An antibody Fv against a Streptomyces STAS domain protein

The starting design is an antibody Fv that sits across a largely helical face of a STAS domain-containing protein from Streptomyces. Every complex described here is a model, and every binding outcome is a prediction drawn from those models rather than a measurement.

Target sequence: MWVIRLWGDFDAHSIHVVERVSYEVLRSSVAPVVFDLRQVTFVNTALLNHLIALRLHRRVGLVGADRLMRLMIEVSGAALPVFVDLAAARSALSADEAPEA

Starting heavy and light chains: VH: DVQLQESGPSLVKPSQTLSLTCSVTGDSVSRNPWSWIRKFPGNRLEYMGYVDYSGNTFYNPSLKSRISITRDTSKNQYYLDLNSVTTEDTATYYCANGALEYWGQGTLVTVSA VL: DIVLTQSPATLSVTPGNSVSLSCRASQSVFYGLHWYQQKSHESPRLLIKFADQLASGIPSRFSGSGSGTDFTLSINSVETEDFGMYFCQQSYNLPFTFGGGTKLEIK

Co-folded model of the target and the binder:
Amino acid sequence: MWVIRLWGDFDAHSIHVVERVSYEVLRSSVAPVVFDLRQVTFVNTALLNHLIALRLHRRVGLVGADRLMRLMIEVSGAALPVFVDLAAARSALSADEAPEA
Amino acid sequence: DVQLQESGPSLVKPSQTLSLTCSVTGDSVSRNPWSWIRKFPGNRLEYMGYVDYSGNTFYNPSLKSRISITRDTSKNQYYLDLNSVTTEDTATYYCANGALEYWGQGTLVTVSA
Amino acid sequence: DIVLTQSPATLSVTPGNSVSLSCRASQSVFYGLHWYQQKSHESPRLLIKFADQLASGIPSRFSGSGSGTDFTLSINSVETEDFGMYFCQQSYNLPFTFGGGTKLEIK
């Protein structure tokens, strides 16, 4: 599992930093990706749109999504899972390989 | 190794529903997003939509009112329904994974009276 | 929708020569641009992912370059098995879109 930790503000002008890191991870690994948003101070739909496109290439989850980010996910209808912490994310994303009982 | 195989009718009458099945082997339908794509006569490819690992869907806005993508995880299959077809829906239909890395063989569907 | 424009529409080449195919996007797709080969009566085959990454099992005579809006697929020393259609596809925004294709044919 890859963890991408974000800090500060992200909008359409600044999202390119996240895009660069995301594509480097996608090009180097097939592992699931978790975005840690606990230190993010501002987001808008630019981050959401990036995450929506990214999840067609890898399993994507979020930790530390604030109230606004969770609301934007809900309103958009996007199925971006939000986890309480990194341990929960690791457990859930590993469970995808478990056999069905 | 992931393999996908389309199945369904090759001829559909106008105004009917086009229904196709994709059978997946080598991966679980419940673990990944899965896509439908079509290729028109004249080599134009169109992304139709996907169903993801949570069962949520995306539909190309050009098809939103006519398209439905569903899945059956117990059969490891997912499905395309395209309602109210016209001759303009004549195309080769492909299933593929979410990243479009693995494609089925394609099935030609002709819409004709 | 992001429009991908491929040029030329048809490219005639003698086997052994090298060629380049162009794909231009109507807006930046960053590195989210992929290349496919499709031969007659076959499904598309992924050649290059993320602008420049060779897909598994693809011969090293294929390479990709570019980012943003301008992308190139290069085939060094074309072989007879390389003739067919080539498509670019963007995965930056939904819906995913494809270029109109370049037909590579024997001269």

Numbering runs sequentially along each chain, not by an antibody scheme. Binder residues are labelled heavy or light, and all others belong to the target.

The light chain covers the target helix carrying E19, Y23, L26 and R27, with light F30 and F50 lying against it, light Y92 hydrogen bonding to E19 and light D52 pairing with R27. Both chains meet over a second helix. There, heavy P33, heavy Y50 and light F96 surround L56, heavy D52 forms a salt bridge with R55, and light S91 hydrogen bonds to H57. Each round makes substitutions in the baseline, the best design so far, and is judged against it.

The first round tries light F50I, which is predicted to be severely damaging. The phenylalanine in CDR-L2 touches target Y23, L26, R27 and H57, bridging both helices. With isoleucine the complex cannot be modelled reliably, so the new contacts are unknown. A shorter, branched side chain probably cannot cover the surface that the flat ring does.

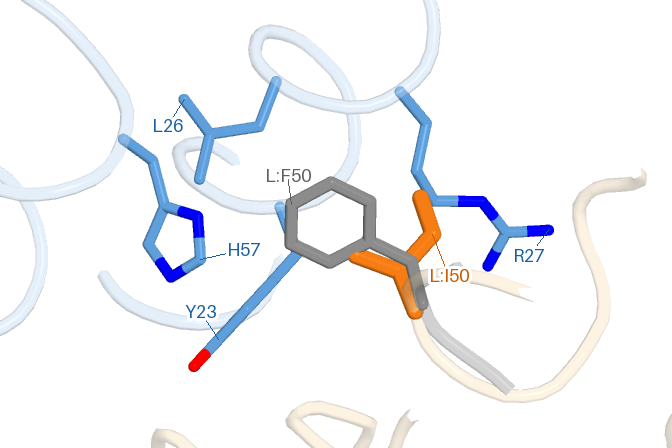
Light F50I laid onto the earlier pose near target Y23, L26, R27 and H57, with the old side chain gray, the new one orange and target residues blue. These views use one predicted model apiece and draw its polar contacts as dashes; a bond that most other predictions lack is treated as absent in the text.

Heavy Y53S, in CDR-H2, is predicted to be advantageous. The tyrosine rests on target R59, whereas serine only grazes A79. The gains appear elsewhere: heavy D52 adds a hydrogen bond to the backbone of A79, light Y31 meets Y23, and light S91 packs against H57. Removing the ring seems to let the Fv settle more snugly. The serine joins the baseline.

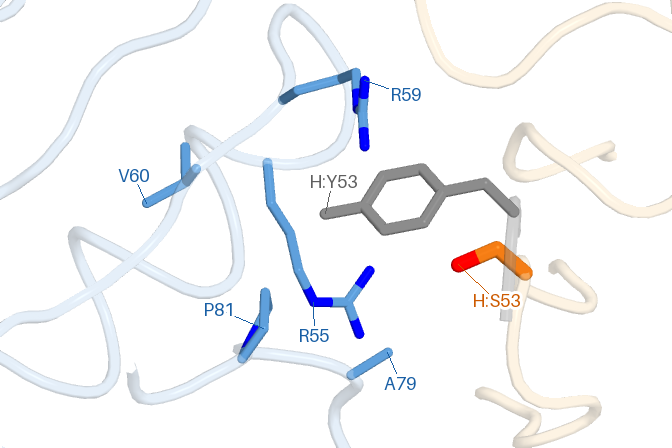
Heavy Y53S with target R55, R59 and A79.

Next comes light Q53E, and the prediction is that it is highly damaging. This CDR-L2 glutamine lies along target R27 and hydrogen bonds to its backbone, while the glutamate variant has no dependable binding geometry. An acid beside an arginine looks attractive, but it would also sit next to the already negative light D52, which may be unfavorable.

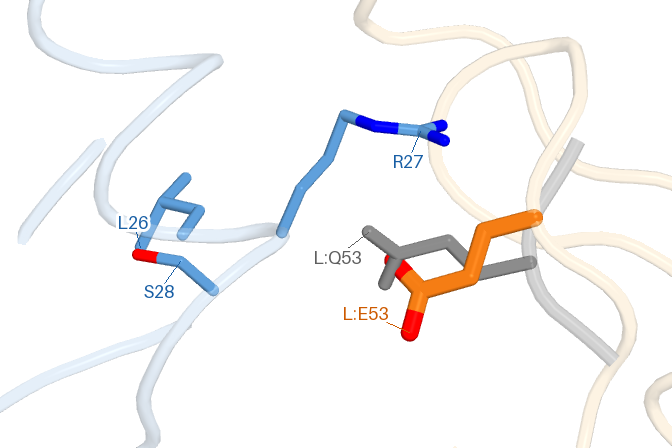
Light Q53E beside target L26, R27 and S28.

At the same position, light Q53V is predicted to be advantageous. Valine gives up the backbone hydrogen bond and keeps the packing against target R27, so that bond is evidently dispensable. Taken with the glutamate, this suggests that a compact, uncharged group suits the spot, perhaps by resting on the arginine's aliphatic stem. The valine is carried forward.

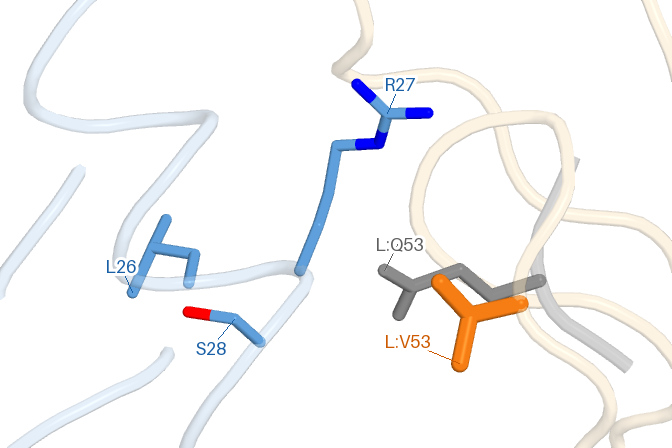
Light Q53V beside target L26, R27 and S28.

Light F30G is predicted to be damaging. In the baseline this CDR-L1 ring spreads over target E19, R20 and Y23, and glycine makes no lasting contact in its place. The likely cost is the lost cover over that helix, possibly with added looseness in the loop.

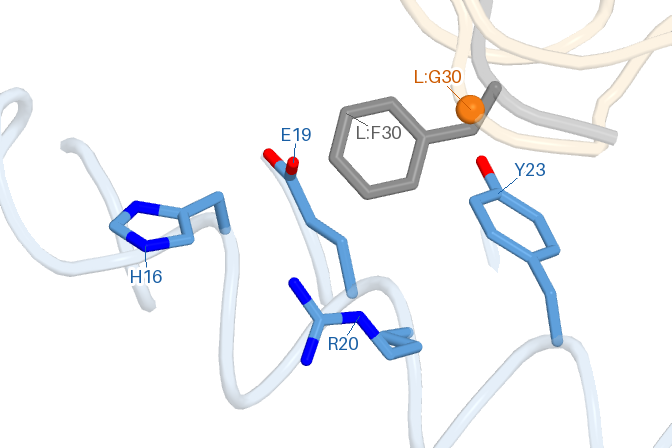
Light F30G facing target E19, R20 and Y23.

The following round combines heavy R31K with light D52S, a pair predicted to be tolerated, with no clear change. In CDR-H1, the arginine only brushes target D96, while lysine forms a salt bridge with it. In CDR-L2, the salt bridge to R27 becomes a serine hydrogen bond. A gain may offset a loss, or both may matter little. Neither substitution is kept.

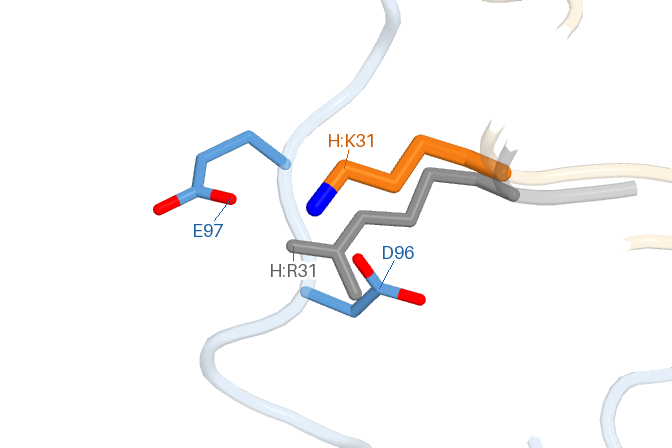
Heavy R31K near target D96 and E97.

Heavy A99F together with light Y92F is predicted to be very damaging. Heavy A99, in CDR-H3, makes a backbone-to-backbone hydrogen bond with target L56 and touches H57. Light Y92, in CDR-L3, hydrogen bonds to E19 and lies against both it and Y23. The variant cannot be placed with any certainty. A ring could crowd the close backbone approach, and phenylalanine lacks the hydroxyl for bonding to E19, but the two effects cannot be separated.

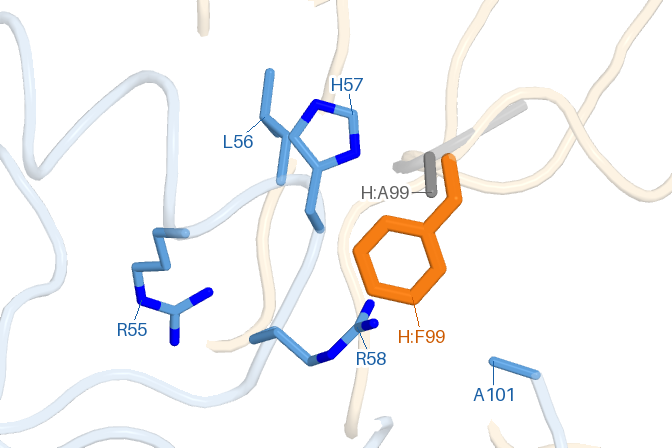
Heavy A99F near target R55, L56 and H57.

On its own, heavy A99S is predicted to be tolerated and essentially neutral. Serine retains both the backbone bond to target L56 and the contact with H57. There is apparently room for a hydroxyl but no reward for it, so alanine stays.

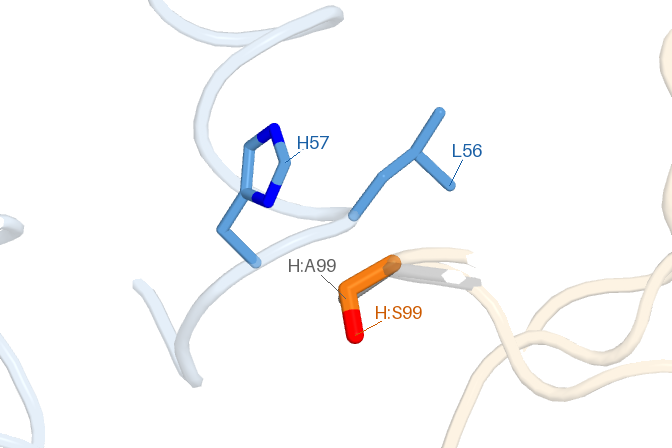
Heavy A99S against target L56 and H57.

For light F30P with light F50V, the predicted effect is strongly damaging. Proline scarcely reaches target E19 and loses R20 and Y23. Valine holds on to L26 and R27 but lets go of Y23 and H57. Light Y31 also leaves R27, and light K49 comes near the like charge of target R58. Earlier rounds suggest that each ring matters, though their shares of this loss are unknown.

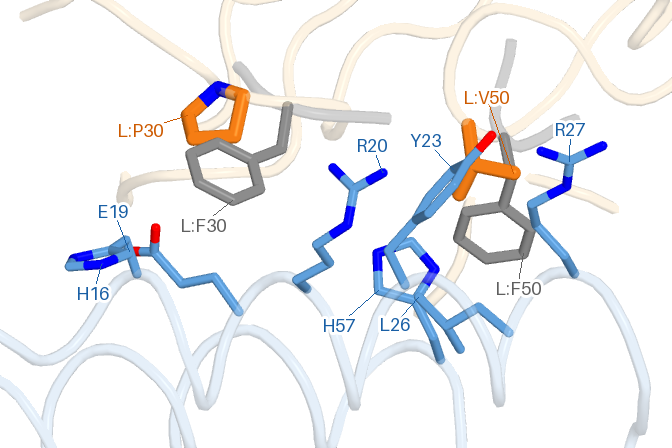
Light F50V and light F30P with target E19, R20, Y23, L26, R27 and H57.

Heavy G98L, in CDR-H3, is predicted to be severely damaging. The glycine just touches target L56, and with leucine no trustworthy complex emerges. That faint contact need not mean there is space to fill. A side chain here may obstruct the target, or disturb the loop that presents the backbone of heavy A99.

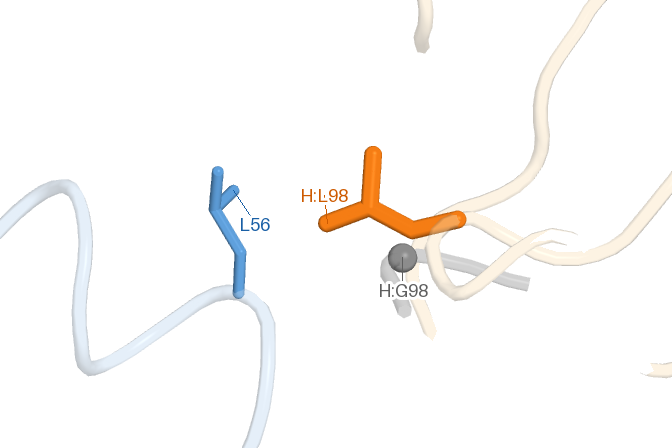
Heavy G98L next to target L56.

Pairing heavy G26R with light F50L is predicted to be highly damaging. Heavy position 26, in CDR-H1, makes no persistent target contact as either residue. The light-chain leucine still meets target Y23, L26 and R27 but misses H57, and the backbone bond between heavy A99 and L56 disappears. Losing the ring is the likelier cause, given light F50I, although an indirect effect of the arginine is not excluded.

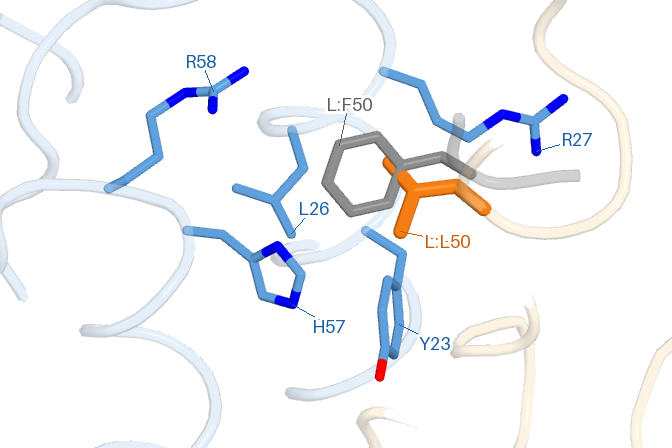
Light F50L among target Y23, L26, R27 and H57.

Light F30Y and light S91T, made together, are predicted to be very damaging. The tyrosine lies on target H16 and E19, giving up the phenylalanine's contacts with R20 and Y23. The threonine in CDR-L3 keeps the hydrogen bond to H57 but no longer packs against it. Both are chemically modest changes, yet each loosens a contact, and either could be responsible.

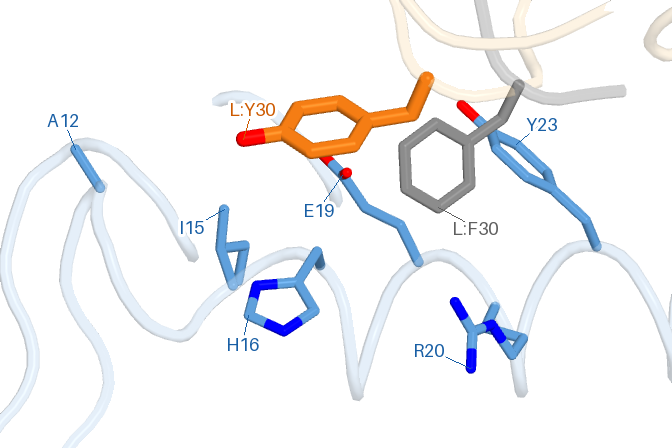
Light F30Y with target H16, E19, R20 and Y23.

Heavy N56G with light Y31L is predicted to be advantageous. The CDR-H2 asparagine touches target G77 and hydrogen bonds to its backbone, whereas glycine hardly contacts it. In CDR-L1, leucine takes over the tyrosine's packing on Y23 and R27, and elsewhere heavy R31 settles against D96. The contacts do not readily explain the gain, and neither substitution can be credited alone. Both enter the baseline.

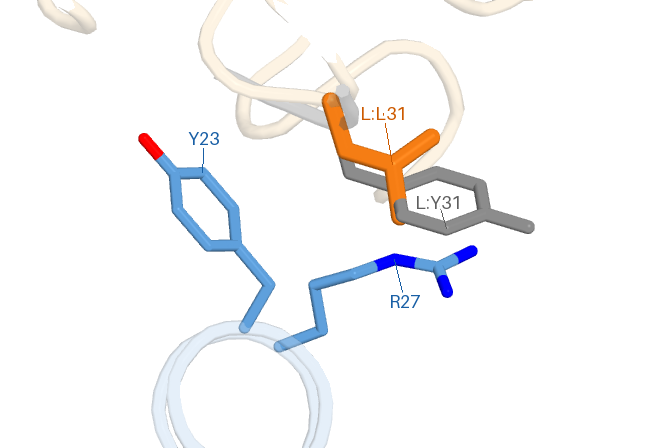
Light Y31L against target Y23 and R27.

The combination of heavy G56K and light S56R is predicted to be damaging. Lysine restores packing on target G77, while the CDR-L2 arginine loses the serine's glancing contact with A101 and finds no stable partner. Neither new charge forms a salt bridge. Extra positive charge may be unwelcome against this arginine-rich face, though the contacts show no specific clash.

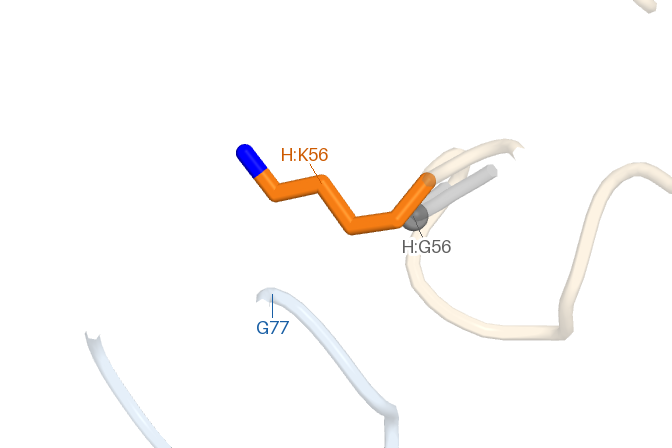
Heavy G56K beside target G77.

Heavy G98K is predicted to be strongly damaging. Glycine skims target L56, and the much longer lysine manages only marginal contact with L56 and H57. Since a hydrophobic and a charged side chain both fare badly here, the problem is probably bulk or backbone conformation.

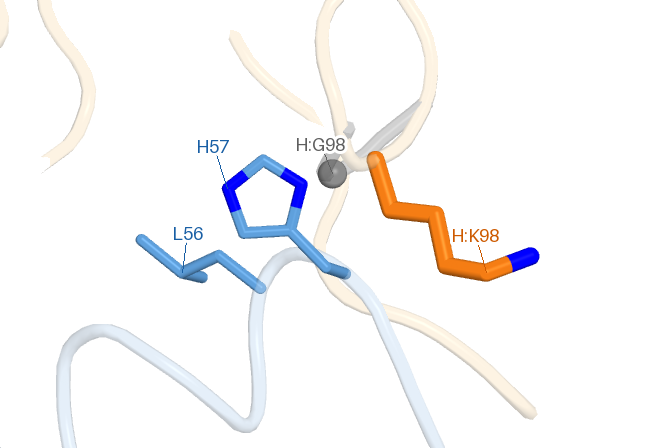
Heavy G98K near target L56 and H57.

With light G32T, in CDR-L1, the prediction is a damaging effect. Threonine packs against target Y23, which glycine only grazes, and the backbone of light F50 gains a hydrogen bond to R27. However, light L31 loses its own hold on Y23. The new side chain seems to displace a useful contact, leaving a poorer fit overall.

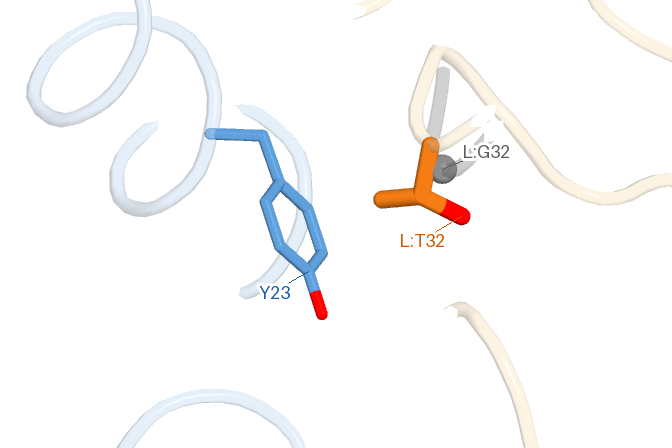
Light G32T against target Y23.

Heavy R31K returns alongside light D52F, and the pair is predicted to be severely damaging. Lysine keeps the arginine's packing on target D96 and adds a salt bridge. Phenylalanine lies against R27 but abolishes the aspartate's salt bridge. Because the lysine was tolerated with light D52S on an earlier baseline, suspicion falls on the phenylalanine, which is bulky and offers the arginine no hydrogen bond.

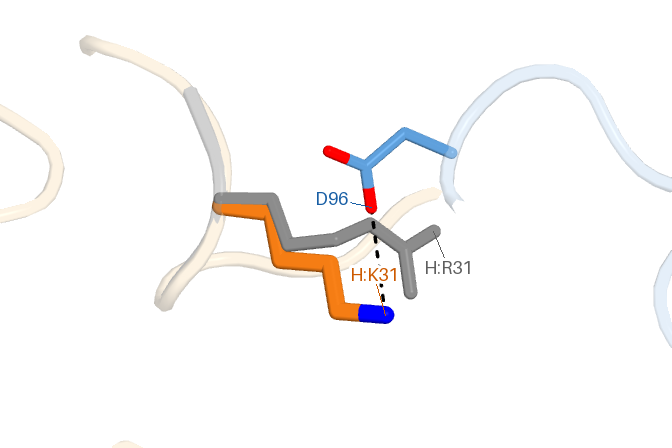
Heavy R31K beside target D96.

The best design overall carries heavy Y53S, heavy N56G, light Y31L and light Q53V. It is predicted to bind far better than the start, and its interface is modelled with confidence.

Final heavy and light chains: VH: DVQLQESGPSLVKPSQTLSLTCSVTGDSVSRNPWSWIRKFPGNRLEYMGYVDSSGGTFYNPSLKSRISITRDTSKNQYYLDLNSVTTEDTATYYCANGALEYWGQGTLVTVSA VL: DIVLTQSPATLSVTPGNSVSLSCRASQSVFLGLHWYQQKSHESPRLLIKFADVLASGIPSRFSGSGSGTDFTLSINSVETEDFGMYFCQQSYNLPFTFGGGTKLEIK

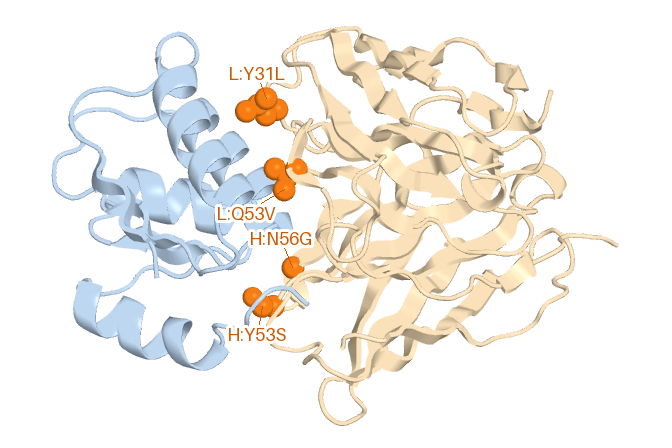
The final complex, with the target pale blue, the binder pale orange and the side chains that differ from the start as orange spheres.

For this target, the predictions favor a binder that holds both helices closely. On the first, they favor phenylalanine at light 50, reaching from target Y23, L26 and R27 across to H57, and phenylalanine at light 30 over E19, R20 and Y23. Light Y92 supplies a hydrogen bond to E19. Target R27 is well served by nonpolar packing from light L31 and V53, with a small polar partner, aspartate or possibly serine, at light 52.

On the second helix, the favored design encloses target L56 with heavy P33, heavy Y50 and light F96, pairs R55 with heavy D52, and offers H57 the small hydroxyl of light S91. The backbone bond to L56 comes with alanine or serine at heavy 99. Small residues also suit CDR-H2 near the target's G77 to A79 loop, most clearly serine at heavy 53.

The predictions argue against aliphatic replacements for light F50, stripping the ring from light 30, glutamate at light 53, and added bulk at the glycines heavy 98 and light 32. Less certainly, they discourage large rings at heavy 99 and light 52, and unpaired positive charge at the rim. Every favored substitution makes a side chain smaller, which suggests that this face rewards a close fit around a few aromatic anchors more than extra bulk.